The target was the endonuclease YncB, a member of the thermonuclease family from Alphaproteobacteria; the sequence used may be one domain of it.

Target sequence: MSTVPSTIRAQDIRVVDGDTIALGAHNIRLMGFDTPETYRAKCTFERNRGDAATKRLRNLVNGANTLDVRLTGRRDKFGRGLGGLYVDGRDVGALLIEEGLARPYHGGTRQGWCDGT

Starting binder, a 65-residue minibinder: DDKDLDPNLPVTFTFDKPKPPADGGLPPVTVNGVPYSVKDVLSSNPYDIMRKLQKRVKAERAAQQ

This is the structural model for those sequences.
Amino acid sequence: MSTVPSTIRAQDIRVVDGDTIALGAHNIRLMGFDTPETYRAKCTFERNRGDAATKRLRNLVNGANTLDVRLTGRRDKFGRGLGGLYVDGRDVGALLIEEGLARPYHGGTRQGWCDGT
Amino acid sequence: DDKDLDPNLPVTFTFDKPKPPADGGLPPVTVNGVPYSVKDVLSSNPYDIMRKLQKRVKAERAAQQ
Repeated sequence: MSTVPSTIRAQDIRVVDGDTIALGAHNIRLMGFDTPETYRAKCTFERNRGDAATKRLRNLVNGANTLDVRLTGRRDKFGRGLGGLYVDGRDVGALLIEEGLARPYHGGTRQGWCDGT
Repeated sequence: DDKDLDPNLPVTFTFDKPKPPADGGLPPVTVNGVPYSVKDVLSSNPYDIMRKLQKRVKAERAAQQ
């Protein structure tokens, strides 16, 4: 095997951050959970946790044998598609919540990450 | 554009990790069971793919009457 085939890039689902992926040029907000901010983090804890969430999602995507991207046909106010991501049949939102890297989120006011939690 | 999409007909893009152990393997992407190459999915607007598949479903339902 002399080169890395383009099919490794068949997992060209790009992880933007812990709750956002890109399919080609199209960003998709994963519904049902929220992860801490990175660039716009309000404290070091939030940034580190957000970086961890992003890294974990990237590892889940890269390690999966099967990825399912479910699109609803709707977009949010920022033009991102709304959908879900499943790695080997498991919802990534549920996995990140279980690991403390995300919180359930169904709209409304986002809880902060900078009050020691 | 997106107003033509039926929110009750979601579309799932399934990416299987490729292992080229077999000759002439199909692209590892299926969309609601229809095979697509990765190139076609990434170079196309995924909402155009959704629109085409939803139209096919509606046409099949009409043909069954």

No binding was measured: the structures were modelled, and each mutation's effect was worked out by comparing the interface scores a structure prediction model gave before and after it.

The first mutant carried Pro10→Glu, in the loop just before the binder's first strand. It was predicted to bind about as well as the starting design, so the current lead stayed as it was. Pro10 had rested against the target's Arg70. Glu10 kept that contact, added a salt bridge to the same arginine and reached the target's Thr72. Opposite charges suit each other here, but the contacts don't explain why the extra bridge brought no predicted gain.

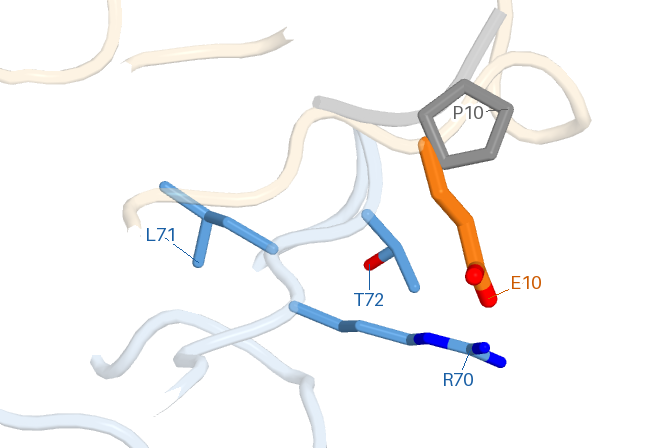
Pro10→Glu in close-up, with the old side chain in gray, the new one in orange and the target's Arg70, Leu71 and Thr72 in blue. These views use one predicted model apiece and draw its polar contacts as dashes; only those that persist from model to model count as bonds in the text.

Next came Asp2→Leu, near the start of the binder's first loop. No real change in binding was predicted, and the current lead kept its aspartate. Asp2 had formed a salt bridge with the target's Arg75. Leu2 could not, but it lay against the target's Gly73 and Arg75 instead, while the binder's Tyr47 lost its own contact with Arg75. A plausible reading is that the new nonpolar contact roughly made up for the lost charge pair.

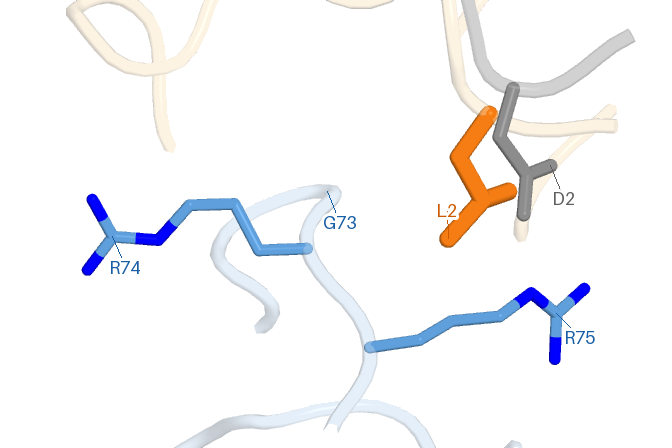
Asp2→Leu in close-up, with the target's Gly73, Arg74 and Arg75.

The third mutant had Phe13→Gln, in the middle of the first strand. A large loss in binding was predicted, and the mutation was dropped. Phe13 had sat against the target's Leu23 and Leu71, while its backbone paired with the backbone of the target's Val69. With Gln13 the model no longer placed the binder reliably, so no new contacts can be described. The likely problem is polarity: glutamine is a poor substitute for an aromatic ring facing two leucines.

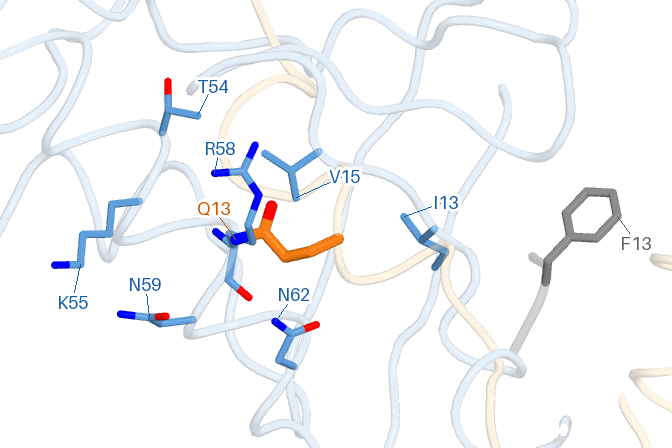
Phe13→Gln laid onto the earlier design's pose, with nearby target residues including Ile13, Val15, Arg58 and Asn62.

One position further along the same strand, the mutation was Thr14→Trp. This mutant was expected to be a much stronger binder, and it became the current lead. Thr14 had hydrogen-bonded to the target's Asp68. Trp14 kept a hydrogen bond to Asp68 and also lay against Asp68 and the target's Thr66. The whole pose shifted as well: the binder's Phe13 now met the target's Ile8, and Phe15 met Arg9 and Ala10, while Phe15 lost Leu23, Asp16 lost its hydrogen bond to Thr66 and Lys17 lost its contact with Asn65. Tryptophan's larger surface may have helped, but the shift makes its own share hard to judge.

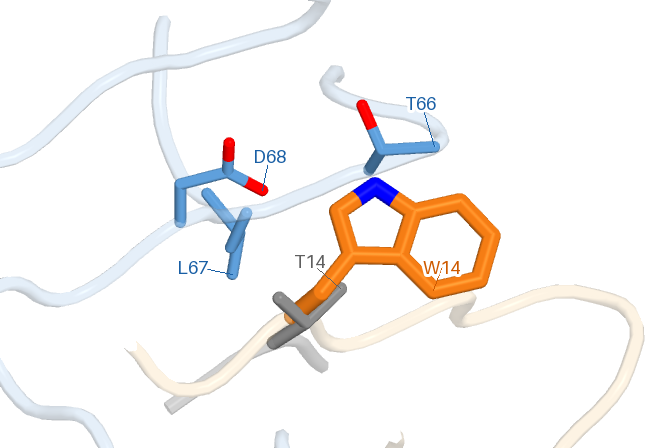
Thr14→Trp in close-up, with the target's Thr66, Leu67 and Asp68.

Phe13→Met was then tried on the Trp14 lead. It underperformed badly in silico, and Phe13 stayed. In the lead, Phe13 touched the target's Ile8 and Leu71 and kept its backbone pairing with Val69. The model could not settle on a dependable pose for the Met13 mutant. Methionine is nonpolar, so the earlier loss with glutamine was probably not a matter of polarity alone; the aromatic ring itself seems to count here.

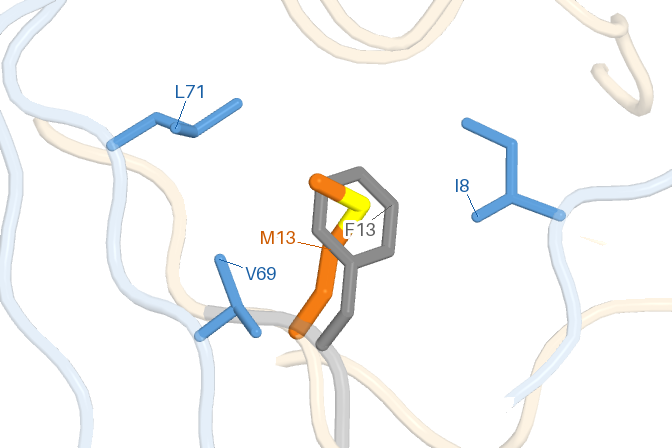
Phe13→Met in close-up, with the target's Ile8, Val69 and Leu71.

Four mutations went into the following mutant together: Asp2→Glu, Leu5→Asn, Lys17→Phe and Met50→Val. It was expected to be a far weaker binder, and none of them was kept. In the lead, Asp2 bridged to the target's Arg75, Leu5 lay on Gly73, and Met50, on the first helix, covered Leu71, Thr72 and Gly73. Lys17 did the most: its side chain hydrogen-bonded to the backbone of the target's Val61, Asn62 and Ala64, and its backbone paired with Asn65. Phenylalanine cannot make those side-chain hydrogen bonds, which may have contributed, but with four changes and no reliable pose the loss can't be assigned.

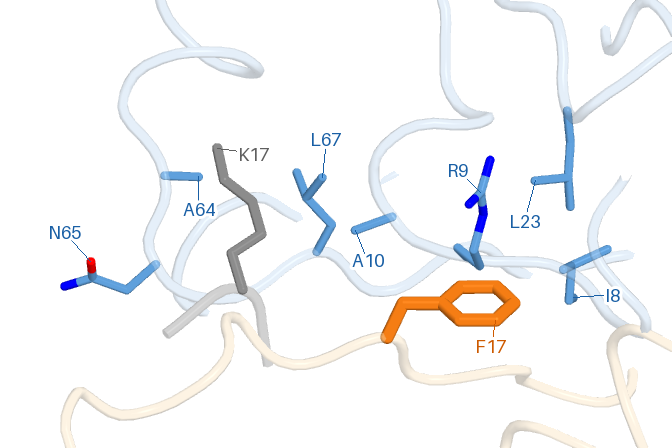
Lys17→Phe laid onto the earlier design's pose, with target residues including Ala10, Ala64, Asn65 and Leu67.

The mutation Ser43→Asp fell in the loop leading into the first helix. It was predicted to impair binding severely, so the serine stayed. Ser43 had used its backbone to hydrogen-bond to the target's Thr7. No trustworthy pose came out for Asp43, so the fate of that bond is unknown. One possible reason is that a larger, charged side chain disturbed a tight spot where the small serine fitted.

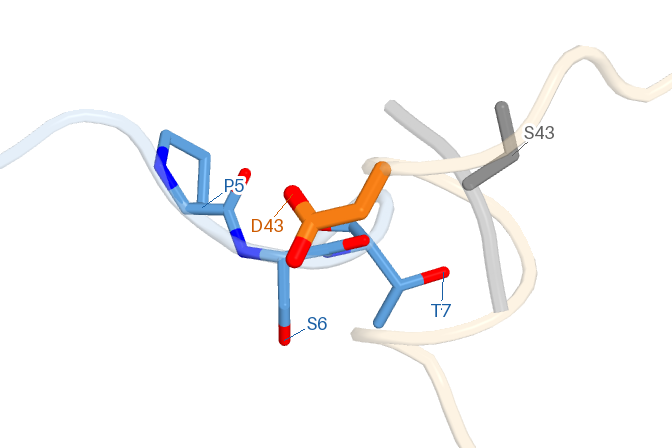
Ser43→Asp laid onto the earlier design's pose, with the target's Pro5, Ser6 and Thr7.

Trp14→Arg, Leu42→Arg, Asn45→Glu and Met50→Glu were combined in the next mutant. The predicted loss was large, and the current lead was unchanged. Before the swap, Trp14 met the target's Thr66 and Asp68, Leu42 touched Thr7, Asn45 hydrogen-bonded to His26, and Met50 covered Leu71, Thr72 and Gly73. The mutant's placement was too uncertain to read. Putting charge on nonpolar contact positions such as 42 and 50 is a likely source of trouble, though the four effects can't be separated.

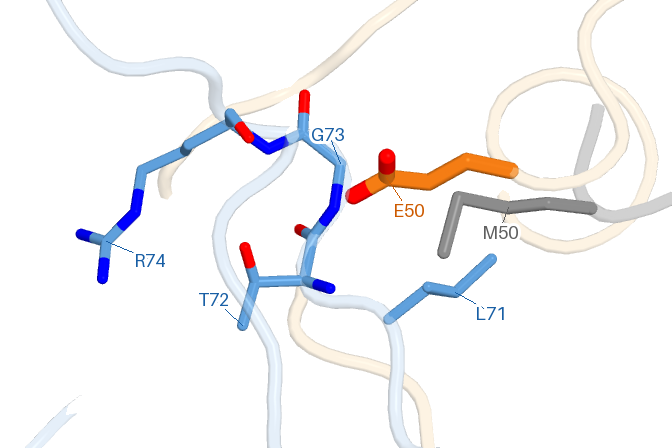
Met50→Glu laid onto the earlier design's pose, with the target's Leu71, Thr72, Gly73 and Arg74.

Pro10→Glu was then tested on the lead carrying Trp14. This time it outperformed the lead in silico by a clear margin, and Glu10 was carried forward. As before, Glu10 formed a salt bridge with the target's Arg70 and touched Thr72, and the binder's Lys17 regained its contact with Asn65. The opposite charge facing Arg70 probably helped. Why it counted now and not in the starting design isn't clear from the contacts, though the shifted pose is one possibility.

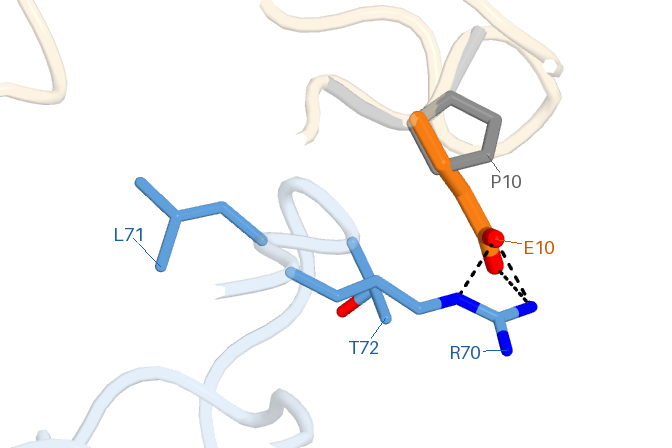
Pro10→Glu in the Trp14 design, with the target's Arg70, Leu71 and Thr72.

With Trp14 and Glu10 in place, a mutant combined Lys17→Trp, Leu26→Lys, Ser43→Thr and Ile49→Leu. It was predicted to bind far more weakly and was set aside. Lys17 had been hydrogen-bonding through its side chain to the backbone of the target's Val61, Asn62 and Ala64. Leu26 made only slight contact with Thr7 and Ile8, the backbone of Ser43 bonded to those same two residues, and Ile49 rested on Ile8. The mutant had no dependable pose. Tryptophan has no charged amine to replace the lysine's, which may be part of the cause, but the four mutations remain tangled.

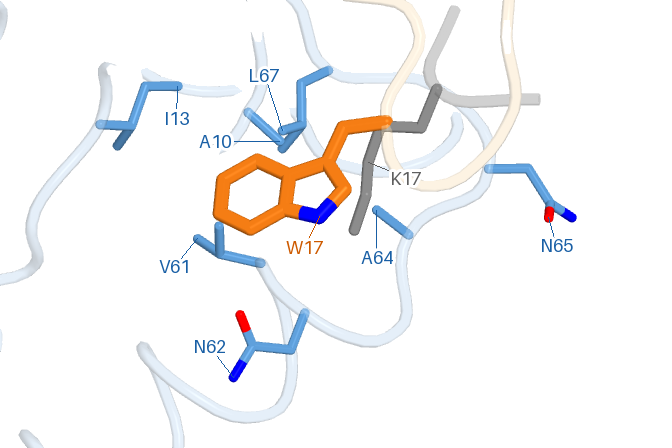
Lys17→Trp in close-up, with target residues including Val61, Asn62, Ala64 and Asn65.

Val38→Ile changed a loop residue with no lasting contact to the target. A moderate loss in binding was predicted, and Val38 stayed. Ile38 just reached the target's Thr7, while the binder's Lys17 lost its contact with Asn65. So small a difference in contacts doesn't really account for the result; the slightly bulkier side chain may have unsettled the binder's own packing.

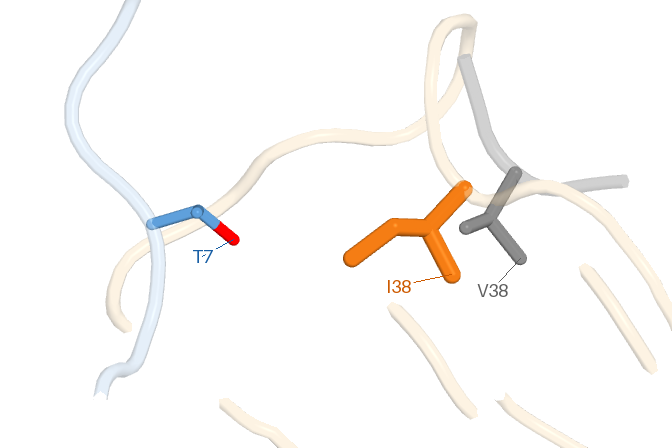
Val38→Ile in close-up, with the target's Thr7.

In Tyr36→Val, the altered residue sat on the binder's third strand, away from the target. The mutation was expected to hurt binding badly, and the tyrosine was retained. Neither side chain touched the target. The differences appeared elsewhere: Lys17 lost its side-chain hydrogen bond to the backbone of Val61 and its contact with Leu67, Pro18 lost Asn65, and Glu10 gained closer contact with Arg70. Since Tyr36 faced no target residue, its large ring may have been supporting the binder's own fold.

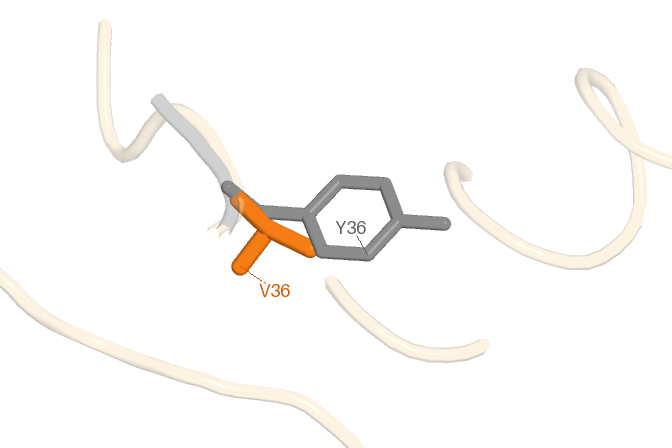
Tyr36→Val in close-up, where no target residue is close enough to be drawn.

Pro46→Glu replaced the residue that opens the binder's first helix. Binding was predicted to drop sharply, so the proline remained. Pro46 had touched the target's Ile8, Leu23, His26 and Leu71. Glu46 kept all but Ile8, and its side chain gained a hydrogen bond to the backbone of His26. Nearby, though, Asn45 lost its contacts with His26, and Ser43 lost its backbone pairing with Ile8. A charged side chain among such nonpolar residues is a likely poor match, and one new hydrogen bond did not offset it in the prediction.

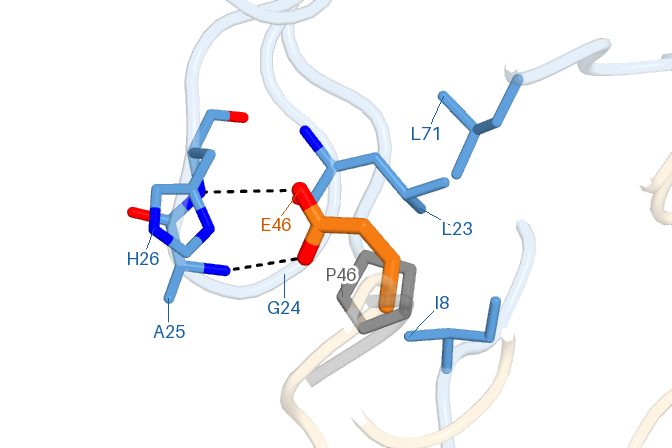
Pro46→Glu in close-up, with target residues including Ile8, Leu23, His26 and Leu71.

Another four-part mutant carried Glu10→Pro, Trp14→Thr, Tyr36→Arg and Ser44→Pro. It fell far behind the current lead in silico, and all four were discarded. Two of them restored starting residues, giving up the salt bridge from Glu10 to the target's Arg70 and the broad contact of Trp14 with Thr66 and Asp68. Tyr36 had no target contact, and Ser44 only grazed Ser6, Thr7 and Ile8. The pose could not be trusted. Replacing Tyr36 with a charged residue may have disturbed the fold, but nothing here isolates it.

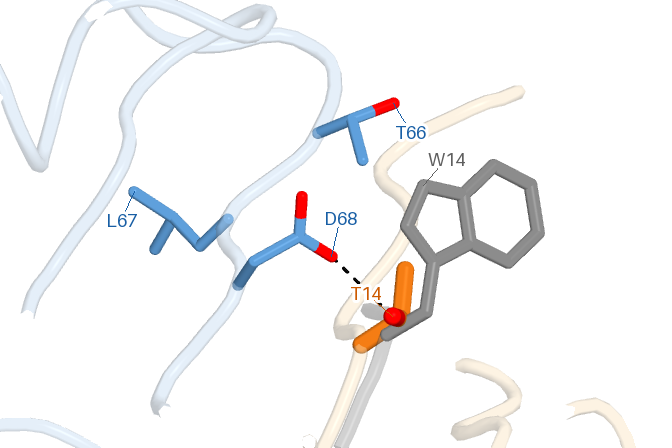
Trp14→Thr in close-up, with the target's Thr66, Leu67 and Asp68.

Ser43→Gln returned to the loop before the first helix. The model predicted a large loss, and the current lead kept Ser43. The serine's backbone had been bonded to the target's Thr7 and Ile8. Gln43 lost both bonds and just grazed Ser6, while the binder's Ile49 came away from Ile8. Glutamine is uncharged, so charge alone does not explain the trouble at this position; the extra size of both replacements may have pushed the loop out of place.

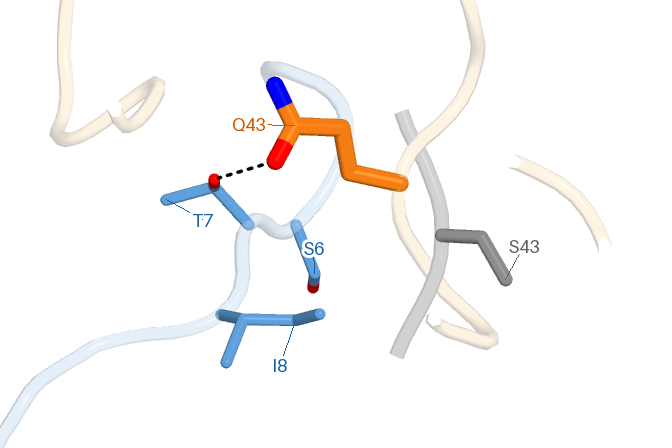
Ser43→Gln in close-up, with the target's Ser6, Thr7 and Ile8.

Leu26→Ile was a swap between two nonpolar side chains of equal size. Predicted binding was essentially unchanged, and the lead kept its leucine. Leu26 had made only light contact with the target's Thr7 and Ile8, and Ile26 settled more firmly against Thr7. With so little change in chemistry, a flat result is unsurprising.

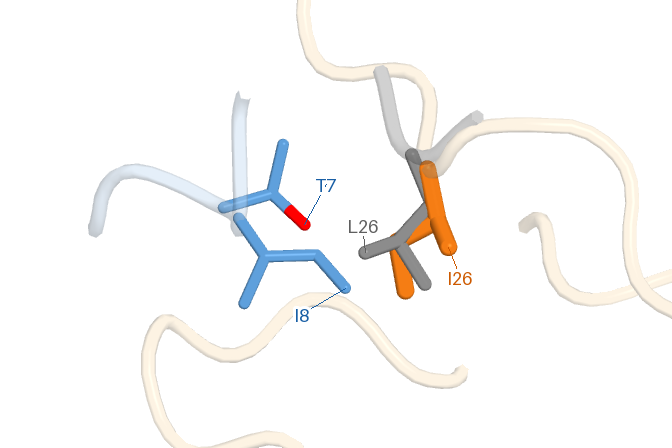
Leu26→Ile in close-up, with the target's Thr7 and Ile8.

The next mutant joined Phe13→Tyr, Phe15→Trp, Gly24→Trp and Pro27→Gln. It was expected to bind far less well, and the lead was left alone. Phe13 met the target's Ile8 and Leu71. Phe15 was surrounded by Ile8, Arg9, Ala10, Ile13, Leu67 and Val69, and its backbone paired with Leu67. Gly24 lightly touched Thr7, and Pro27 lay on Ile8. No reliable pose was found. Bulk may have been the problem, since tryptophan is much larger than glycine and also larger than phenylalanine, but the mutations were not tested apart.

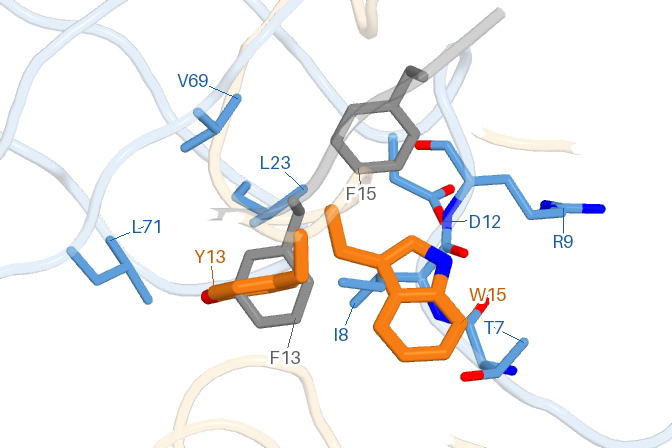
Phe15→Trp and Phe13→Tyr laid onto the earlier design's pose, with target residues including Ile8, Arg9, Leu23 and Leu71.

Trp14→Thr came back in different company, with Lys19→Gly, Pro21→Lys and Pro28→Ser. A clear gain was predicted, and all four mutations were carried into the new lead, which kept Glu10. Thr14 held its hydrogen bond to the target's Asp68 but gave up the tryptophan's contact with Thr66. Asp16 regained a hydrogen bond to Thr66, and the backbone of Gly24 formed one to Arg9. In exchange, Phe15 lost contact with Leu67, and Lys17 lost Asn65 and its side-chain bond to the backbone of Ala64. Positions 19, 21 and 28 touched no target residue before or after, so any help from them was probably indirect, and the gain can't be credited to any one change.

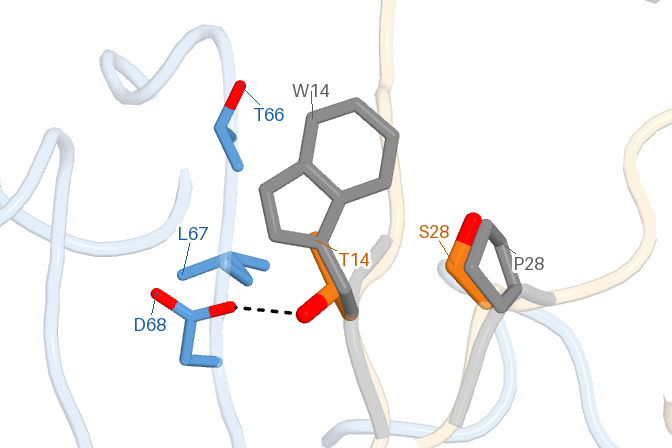
Trp14→Thr and Pro28→Ser in close-up, with the target's Thr66, Leu67 and Asp68.

On that lead, Leu5→Lys, Glu10→Ser, Phe15→Tyr and Ser44→Phe were introduced together. The mutant was predicted to bind much more weakly, and the lead stood. Lys5 lost the contact of Leu5 with the target's Gly73, and Ser10 lost the salt bridge to Arg70. Tyr15 gained a side-chain hydrogen bond to the backbone of Ile8 but no longer touched Val69. Phe44 spread over the target from Val4 to Ile8, and Tyr47 gained Ile28. At the other end of the interface, Asp2 lost Arg75 and Pro7 lost Arg74. The lost charge pairs probably outweighed the added aromatic contact, though the combination hides each share.

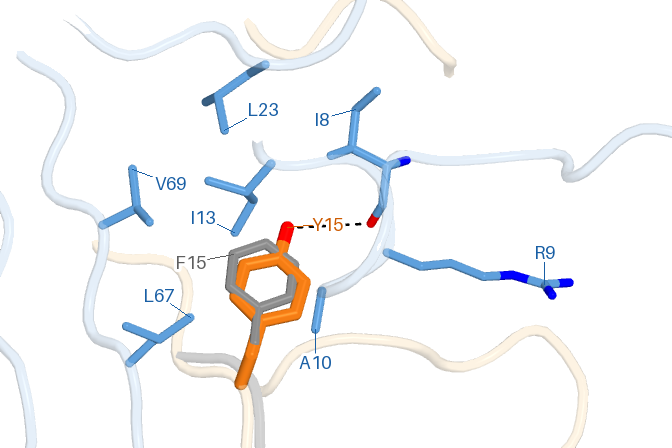
Phe15→Tyr in close-up, with target residues including Ile8, Ala10, Ile13 and Val69.

The best design overall was therefore the lead with Glu10, Gly19, Lys21 and Ser28, and with the original Thr14 restored. It was predicted to be a far stronger binder than the starting design, with a confidently modelled interface. Whether it binds in reality is unknown.

Final design: DDKDLDPNLEVTFTFDKPGPKADGGLPSVTVNGVPYSVKDVLSSNPYDIMRKLQKRVKAERAAQQ

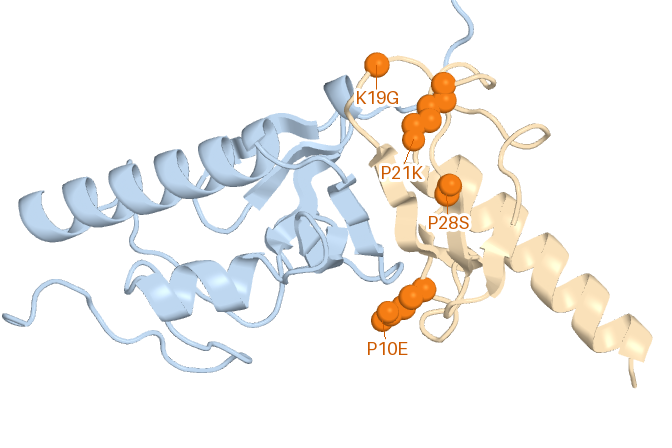
The whole final complex, with the target in pale blue, the binder in pale orange and the side chains that differ from the start as orange spheres.

The predictions favor a binder that lays a strand along the target's segment from Asn65 to Leu71. Binder residues 11, 13, 15 and 17 pair there through their backbones with the target's Leu71, Val69, Leu67 and Asn65. Position 13 wants phenylalanine: glutamine and methionine each brought a large predicted loss on their own. Phe15 fills a mostly nonpolar patch around Ile8, Ala10 and Ile13 and is best kept, although tyrosine and tryptophan were tried there only alongside other mutations. The same caution applies to Lys17, whose side chain reaches the backbone of Val61 and Asn62.

Around the target's arginines, acidic side chains fit. Glu10 pairs with Arg70 and was predicted to help once the pose had shifted, though not in the starting design. Asp2 pairs with Arg75, but leucine did about as well there at the start, so that bridge looks less essential. Position 14 remains open: tryptophan brought a large predicted gain in one setting, yet threonine returned within a group that also gained.

At the edge near Thr7 and Ile8, position 43 favors a small serine whose backbone can bond to the target; aspartate and glutamine were both predicted to hurt badly. Pro46 should stay nonpolar and uncharged beside Ile8 and Leu23. Leu5, Leu42 and Met50 offer further nonpolar contact, and polar or charged replacements there appeared only in groups that lost, so avoiding them is sensible but not proven.

Residues that never touch the target matter too. Tyr36 should be kept, and even the mild change at Val38 was predicted to cost binding. Positions 19, 21 and 28 tolerated glycine, lysine and serine together, within a mutant that gained.